Researcher: The target is a DUF1795 domain-containing protein from Actinomycetota: MPHRSFRWLACRLVPVPNPRKRAAVGLALLLAAGCGGGGGKAKERVVRGEGFTFAAPLGWMVDRRGGVIQVQNGTDLVSVTRYPLLRRFRPELWAKVVPELDRAASAVAKQQAGTVVDPQTVTVGGQRARRYDVRYDRAGRKLTERITFVLREKVEYLLLCRYDRGGPADVCELLLRSFRLAAA

The starting antibody Fv is: VH: QVQLVQSGAEVKKPGASVKVSCKGSGYTFTAIKIHWVRQAPGQRLEWIGEIILFLGGAKYNQKFKGRVTLTVDISASTAYMELSSLRSEDTAVYYCARSNFFPLGGNVLDIWGQGTLVTVSS VL: DVVMTQSPLSLPVTPGEPASISCRSSQSLIFLDGKNFLNWYLQKPGQSPQLLIYGGSNRASGVPDRFSGSGSGTDFTLKISRVEAEDVGVYYCMQTVEFPHTFGQGTKVEIK

A model of the two together, with the target as the first chain:
């Protein structure tokens, strides 16, 4: 996976204009965008979903089908899935929710013949979230899949990103730092 | 050992509701989706909806929106489908089936329940 | 909705002979990770559907190697290299790339 340092000191949440790209479909052109080429070289776009946004590298293919937004370049993958909940999530439920999420992550790892590493509680989009890294091998490549569950009110957001294990996790860091929920 | 076991056949009158259960065994129930699929006599299979078994997140075929409710009881490892305002056209065998809950899994229905016949007749 | 079209709808076969079933979708089924979101199921008489092929071409666990799937995008084929009596039933393709997930009409395979 190519290493990409984000060096835009003042441009962390830059809406990337899409003057020559289709709004809901993958990118056809790699254009200079974002904060306007001052010192940094990182190029990003804002991807919009129902009640949320996140940033992804400009030029990566965006696809929207089946309630999933995917952004992909080779083995590097970002996706966000929104699931409405039947019961409202409340912060006092966290202690009961974590063991269930831990079991879900373990089951996913088993399905891929992989292992869960580094489970932790983090803050994503202003919300308490549970994050896991799943390490597995596929087609001769060593991969890490980062799975993050963000719960607010009656919605679960599943944030997923993948990168080559041992390489930089830039795409995952970008996803988690840029993920934003619309005001409640 | 991996099974989905559904509740028994139901006979209902038009306008009533039916609730079909689907109990899982032989694996961790929290890592899957349960899909509901029906088959009217002589007809193709028709997807009704899916539910993630953690906190009950569900998605529905819009054809059934407003009449179908999917729920789950995690402690009982059981998913439920309730269909209201029954019509004779709802006479079908109703199946539950599992897939993994991640989109990359492709919604592969690898284990199916035995089916529940619901008959709606005057 | 994504329309799934199977042909033939009825397929009488002689045991030991090959069979081929076509499935066409109204839009490409390639999505996440370049995979085809197309699965094949067999429903034997009086039984629940059972998974045969997933992702267009991958045999499910326990499925005999006489079953194979091929194709990509919008056109898919299920082949049975030598039909056996136990293969009778209705074969369905299913797309899962969009909601609602949709099935083909079914292909009834029967022994003549």
């Amino acid at each position: 996976m190519p290493h990409r340092s984000f060096r835009w000191l003042a441009c962390r949440l830059v809406p990337v204009p899409n003057p020559r790209k289709r709004a809901a479909v993958g990118l056809a052109l790699l254009l200079a965008a974002g904060c306007g080429g001052g010192g940094g070289k990182a190029k990003e776009r804002v991807v919009r979903g129902e009640g949320f946004t996140f940033a992804a590298p400009l030029g990566w293919m965006v696809d929207r089908r089946g309630g999933v937004i995917q952004v992909q370049n080779g083995t590097d993958l970002v996706s966000v899935t929104r699931y409405p909940l039947l019961r409202r999530f409340r912060p006092e439920l966290w202690a009961k929710v974590v063991p269930e999420l831990d079991r879900a992550a373990s089951a996913v790892a088993k399905q891929q013949a992989g292992t869960v590493v580094d489970p932790q509680t983090v803050t994503v989009g202003g919300q308490r979230a549970r994050r896991y890294d799943v390490r597995y091998d596929r087609a001769g490549r060593k991969l890490t899949e980062r799975i993050t569950f963000v719960l607010r009110e009656k919605v679960e957001y599943l944030l997923l990103c993948r990168y080559d294990r041992g390489g930089p996790a830039d795409v995952c860091e970008l996803l988690l730092r840029s993920f934003r929920l619309a005001a409640a | 050992q991996v099974q989905l076991v559904q509740s028994g056949a139901e006979v209902k009158k038009p306008g009533a509701s039916v609730k079909v259960s689907c109990k899982g065994s032989g694996y961790t129930f929290t890592a899957i989706k349960i899909h509901w699929v029906r088959q009217a006599p002589g007809q193709r299979l028709e997807w009704i909806g899916e539910i993630i078994l953690f906190l009950g997140g569900a998605k529905y075929n819009q054809k059934f929106k407003g009449r179908v409710t999917l729920t789950v009881d995690i402690s009982a490892s059981t998913a439920y489908m309730e269909l209201s305002s029954l019509r004779s056209e709802d006479t079908a065998v109703y199946y539950c089936a599992r897939s993994n809950f991640f989109p990359l899994g492709g919604n592969v229905l690898d284990i199916w329940g035995q089916g529940t016949l619901v008959t709606v007749s005057s | 909705d994504v329309v799934m079209t199977q042909s033939p709808l009825s397929l009488p076969v002689t045991p030991g002979e090959p069979a081929s079933i076509s499935c066409r979708s109204s839009q490409s089924l390639i999505f996440l990770d370049g995979k085809n979101f197309l699965n094949w199921y067999l429903q034997k008489p009086g039984q629940s559907p059972q998974l045969l092929i997933y992702g267009g071409s991958n045999r499910a666990s326990g499925v005999p190697d006489r079953f194979s799937g091929s194709g990509s995008g919008t056109d898919f084929t299920l082949k049975i290299s030598r039909v056996e009596a136990e293969d009778v039933g209705v074969y369905y393709c299913m797309q899962t790339v969009e909601f609602p997930h949709t099935f083909g009409q079914g292909t009834k395979v029967e022994i003549k």

Modeller: All structures and effects here come from comparing computed predictions, not from measurements.

Researcher: Numbering runs sequentially along each chain, with H: for heavy, L: for light and no prefix for the target. The first design puts isoleucine in place of H:Phe54, which touches Val97, Glu100 and Leu101, and glutamate in place of L:Phe31, which touches Asp63, Arg65, Val68 and Gln70. Is binding up, down or flat?

Modeller: Predicted binding is far down, with no reliable pose. Losing aromatic packing may be responsible, but neither mutation can be blamed individually.

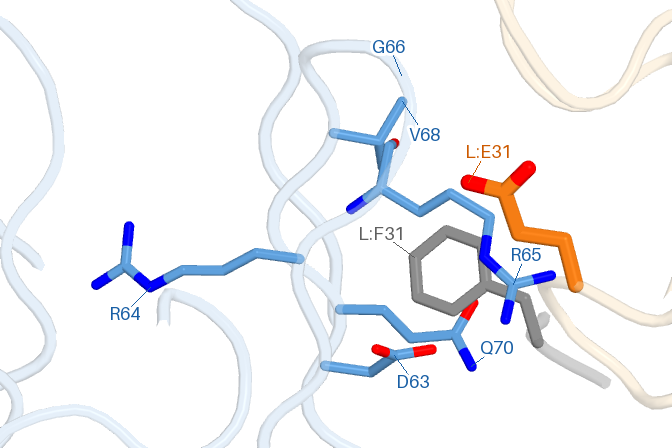
Glutamate in place of L:Phe31 near Asp63 and Arg65, with the old side chain gray, the new orange and target residues blue. Each close-up shows one of several predicted models, with close polar atoms joined by dashes; the text goes by what most predictions agree on, which may be fewer bonds.

Researcher: In CDR-L1, L:Asp33 forms salt bridges with Arg138 and Arg162. Does glutamate in its place diminish binding?

Modeller: No, predicted binding is about the same. Both bridges persist, so charge probably matters more than length. The parent sequence keeps aspartate.

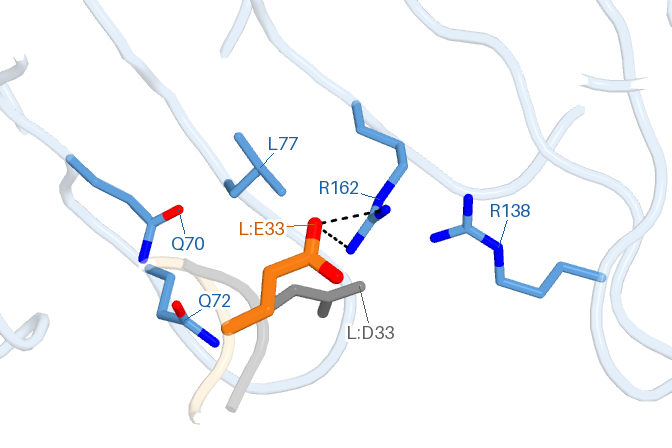
Glutamate in place of L:Asp33, with Arg138 and Arg162.

Researcher: Summarise the effect of valine in place of L:Ile30, whose backbone hydrogen-bonds to Arg65, plus tyrosine in place of L:Phe31, on the neighbouring patch.

Modeller: Essentially unaltered predicted binding, so neither is kept. Valine retains the backbone bond. Tyrosine trades packing against Val68 and Gln70 for a bond to Arg65's backbone, perhaps an even exchange.

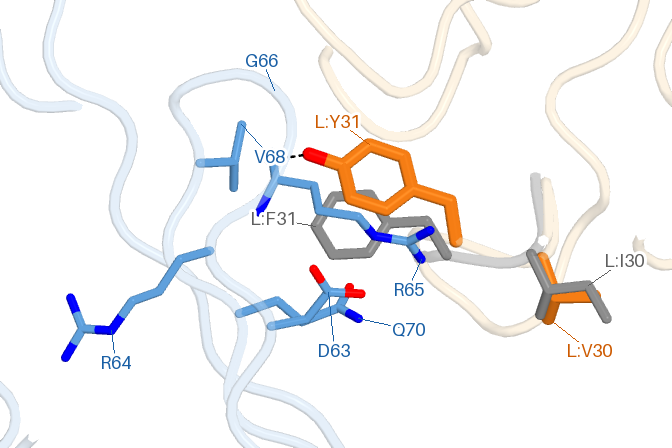
Valine in place of L:Ile30 and tyrosine in place of L:Phe31, near Asp63 and Arg65.

Researcher: In CDR-H2, H:Gly56 only grazes Pro84 and Leu86. With glutamate in its place, is the binder less sticky?

Modeller: No, it is predicted to be stickier. Glutamate rests against Leu86, their backbones hydrogen-bond, and a salt bridge forms with Arg87. That likely anchors this target loop, and the mutation joins the parent sequence.

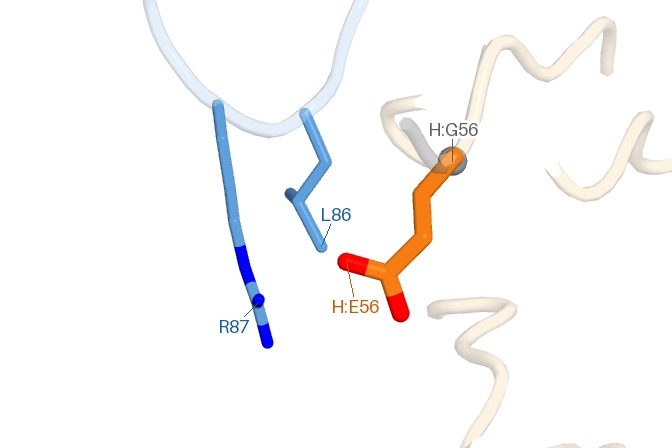
Glutamate in place of H:Gly56, with Leu86 and Arg87.

Researcher: How does recognition respond to isoleucine in place of H:Leu55, which contacts Leu85, Phe89 and Leu151, plus glutamine in place of L:Phe31, on the Arg65 patch?

Modeller: Modelled recognition suffers, and both are dropped. Isoleucine exchanges Leu151 for Glu156, glutamine finds no lasting contact, and the pose shifts. The missing ring may loosen the light chain, though either mutation could contribute.

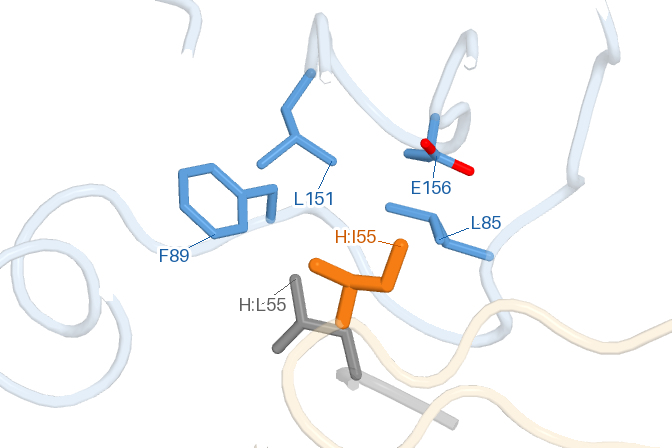
Isoleucine in place of H:Leu55, with Leu85, Phe89, Leu151 and Glu156.

Researcher: Next comes phenylalanine in place of H:Gly57, which skims Tyr83, Pro84 and Leu85, with asparagine in place of H:Pro103, which meets Leu158 from CDR-H3. Up, down or flat?

Modeller: Far down in the prediction, so the parent sequence stands. There is no dependable pose to explain it, although replacing either glycine or proline could disturb a loop's shape.

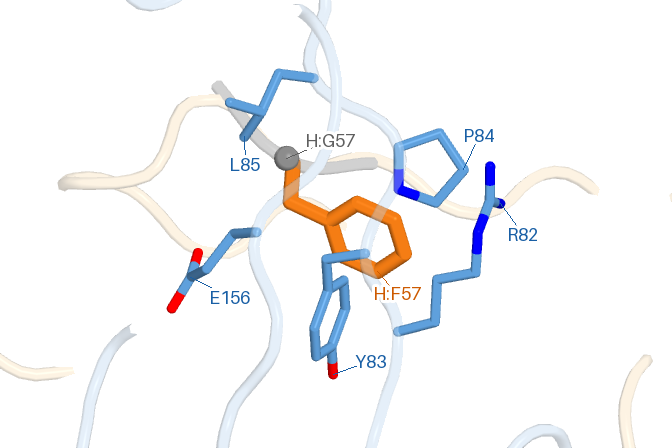
Phenylalanine in place of H:Gly57, overlaid on the parent pose near Tyr83, Pro84 and Leu85.

Researcher: L:Asp33 now bonds with Gln70, Gln72 and Arg162, while L:Val97 in CDR-L3 touches Arg65. Is binding diminished with asparagine and isoleucine in their respective places?

Modeller: Yes, predicted binding is diminished, and neither stays. Isoleucine still touches Arg65, but asparagine makes only a backbone bond to Arg138. The lost salt bridge is a plausible cause, though not an isolated one.

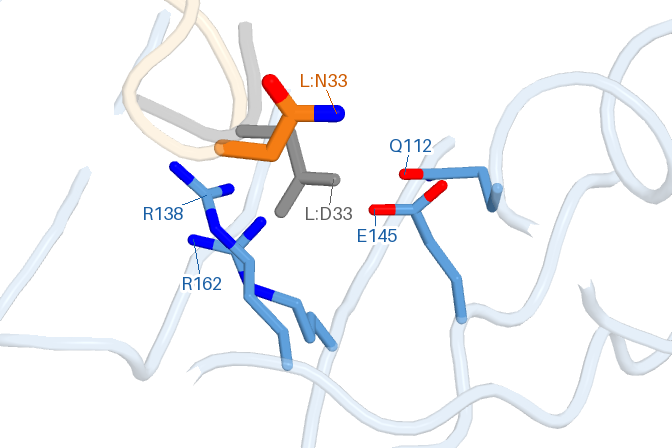
Asparagine in place of L:Asp33 near Arg138 and Arg162, with the old binder overlaid on the new pose.

Researcher: Summarise the consequence of tyrosine in place of H:Ile32, a CDR-H1 residue without consistent target contact.

Modeller: Enhanced predicted binding, and it is carried forward. Tyrosine lies against Gln111 and hydrogen-bonds to it, while H:Asn100 loses its own bond there. A polar group seems to suit this helix residue.

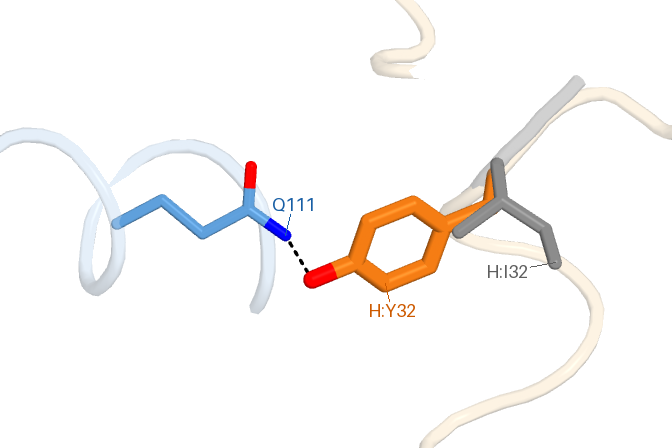
Tyrosine in place of H:Ile32, beside Gln111.

Researcher: In CDR-H3, H:Leu104 sits against Leu77 and Leu160. Does tyrosine in its place make the binder less sticky?

Modeller: No, about equally sticky as modelled, so leucine stays. Tyrosine instead touches and hydrogen-bonds to Glu145, perhaps offsetting the lost hydrophobic contacts.

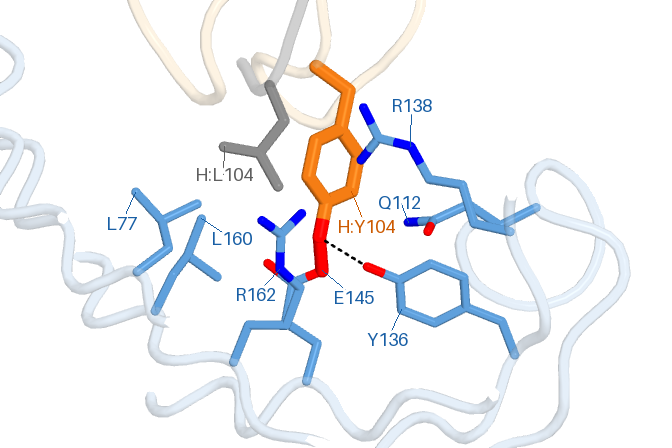
Tyrosine in place of H:Leu104, with Leu77, Glu145 and Leu160.

Researcher: Help me understand how leucine in place of H:Tyr32, the partner of Gln111, affects recognition.

Modeller: Predicted recognition suffers, so tyrosine remains. Like isoleucine, leucine has no stable target contact, and its side chain cannot hydrogen-bond, which may explain the decline.

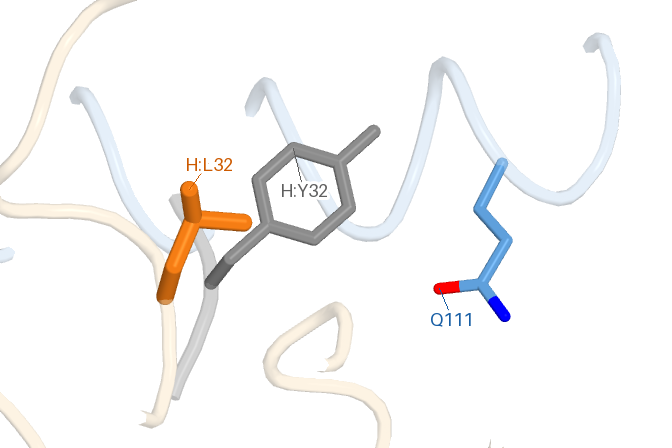
Leucine in place of H:Tyr32, beside Gln111.

Researcher: Take asparagine in place of that same H:Tyr32, with glutamine in place of L:Ser28, whose backbone bonds to Arg65. Up, down or flat?

Modeller: Flat in the prediction, leaving the parent sequence unchanged. Glutamine preserves the backbone bond, while asparagine hardly reaches Gln111. Contacts do not explain this tolerance. Polarity may suffice at H:32, or the second mutation may compensate.

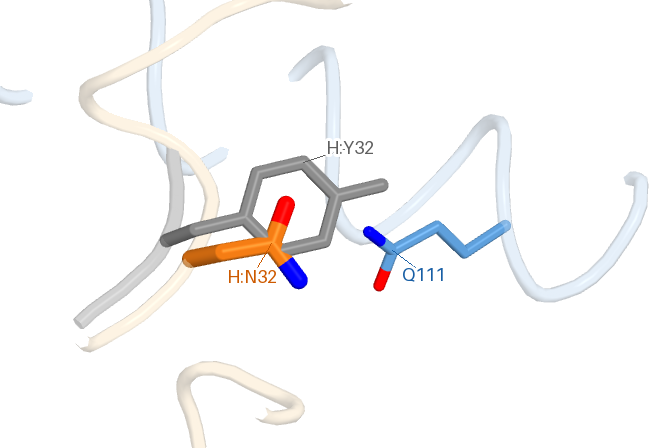
Asparagine in place of H:Tyr32, beside Gln111.

Researcher: Is binding diminished by glutamine in place of H:Phe54, now against Leu101, Phe149 and Glu156, plus tryptophan in place of L:Leu32, against Gln70?

Modeller: Yes, greatly diminished in the prediction, and both are discarded. Glutamine touches Glu100 and Leu101 and bonds to Glu100's backbone, but leaves Phe149 and Glu156. Tryptophan bonds to Gln70 and reaches Leu77. New polar bonds may not repay lost aromatic packing, though the mutations' effects cannot be separated.

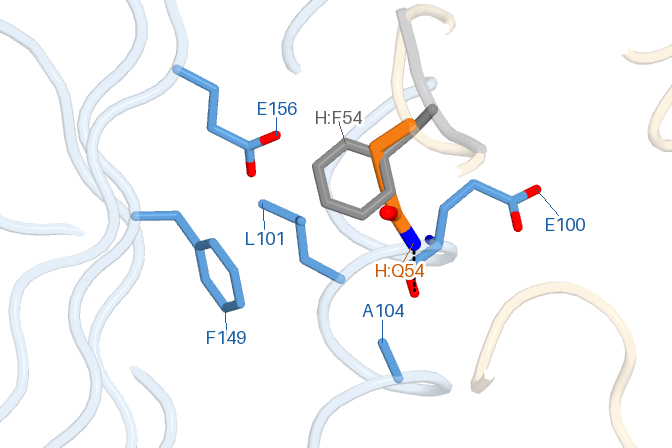
Glutamine in place of H:Phe54, with Glu100, Leu101 and Phe149.

Researcher: Summarise the result in CDR-H3 of tryptophan in place of H:Phe101, which contacts Phe149, and tyrosine in place of H:Phe102, which contacts Val108 and Ile147.

Modeller: Enhanced computed binding, and both enter the parent sequence. Those contacts survive. Tryptophan adds Ala104, Val108 and Leu158, bonding to Ala104's backbone, while tyrosine adds Leu160 and a bond to Glu145. Rings bearing hydrogen-bond donors seem to suit this largely hydrophobic surface, though the credit belongs to the pair.

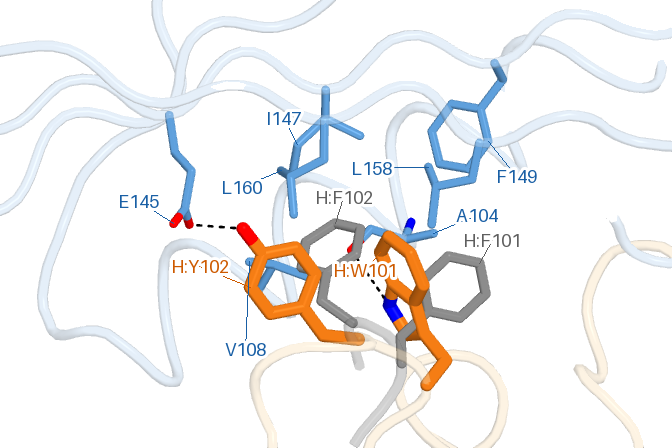
Tryptophan in place of H:Phe101 and tyrosine in place of H:Phe102, with Ala104, Val108, Glu145 and Phe149.

Researcher: With leucine in place of H:Ala31, which brushes Ala107 and Gln111, and glutamate in place of L:Asp33, which bonds with Gln70, Arg138 and Arg162, is the binder less sticky?

Modeller: No, it is expected to be stickier, and both are kept. Leucine reaches Arg103 and Ala104 on the helix. Glutamate loses the Gln70 bond but holds both salt bridges and leans on Arg162. Since glutamate alone changes little, leucine may contribute more, but that comparison uses a different parent sequence.

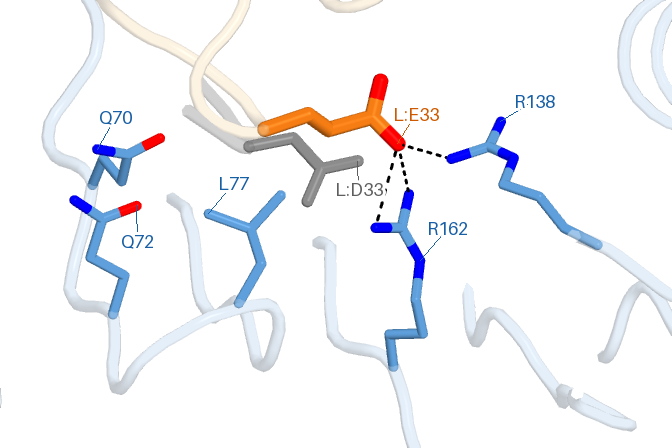
Glutamate in place of L:Asp33, with Gln70, Arg138 and Arg162.

Researcher: Which design ranks best overall?

Modeller: The one combining H:Leu31, H:Tyr32, H:Glu56, H:Trp101, H:Tyr102 and L:Glu33. It has a confidently modelled interface and far better predicted binding than the start: VH: QVQLVQSGAEVKKPGASVKVSCKGSGYTFTLYKIHWVRQAPGQRLEWIGEIILFLEGAKYNQKFKGRVTLTVDISASTAYMELSSLRSEDTAVYYCARSNWYPLGGNVLDIWGQGTLVTVSS VL: DVVMTQSPLSLPVTPGEPASISCRSSQSLIFLEGKNFLNWYLQKPGQSPQLLIYGGSNRASGVPDRFSGSGSGTDFTLKISRVEAEDVGVYYCMQTVEFPHTFGQGTKVEIK

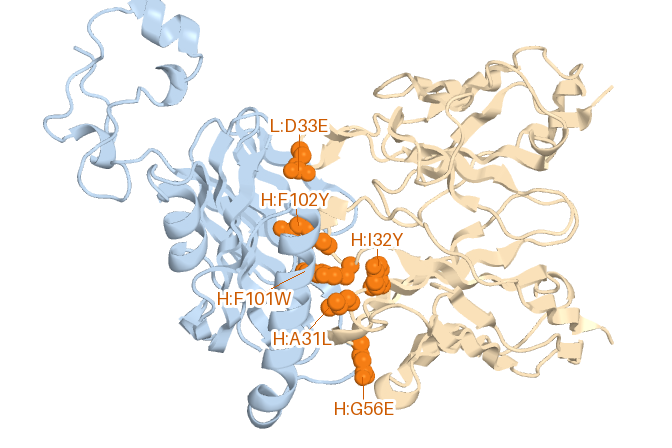
The final complex, with the target pale blue, the binder pale orange and side chains differing from the start as orange spheres.

Researcher: What does this target want from a binder?

Modeller: The predictions favor aromatics at H:54, H:101 and H:102 against the hydrophobic helix and strand surface around Ala104, Val108 and Phe149, with hydrogen-bond donors on the latter pair. They favor acidic side chains at H:56, facing Arg87, and L:33, facing Arg138 and Arg162. An aromatic at L:31, a polar residue such as tyrosine at H:32 and probably leucine at H:31 complete the pattern.

They disfavor leucine or isoleucine at H:32. Less certainly, because the evidence comes from paired mutations, they argue against removing the rings at H:54 or L:31, neutralising L:33, or replacing H:Gly57 and H:Pro103 together.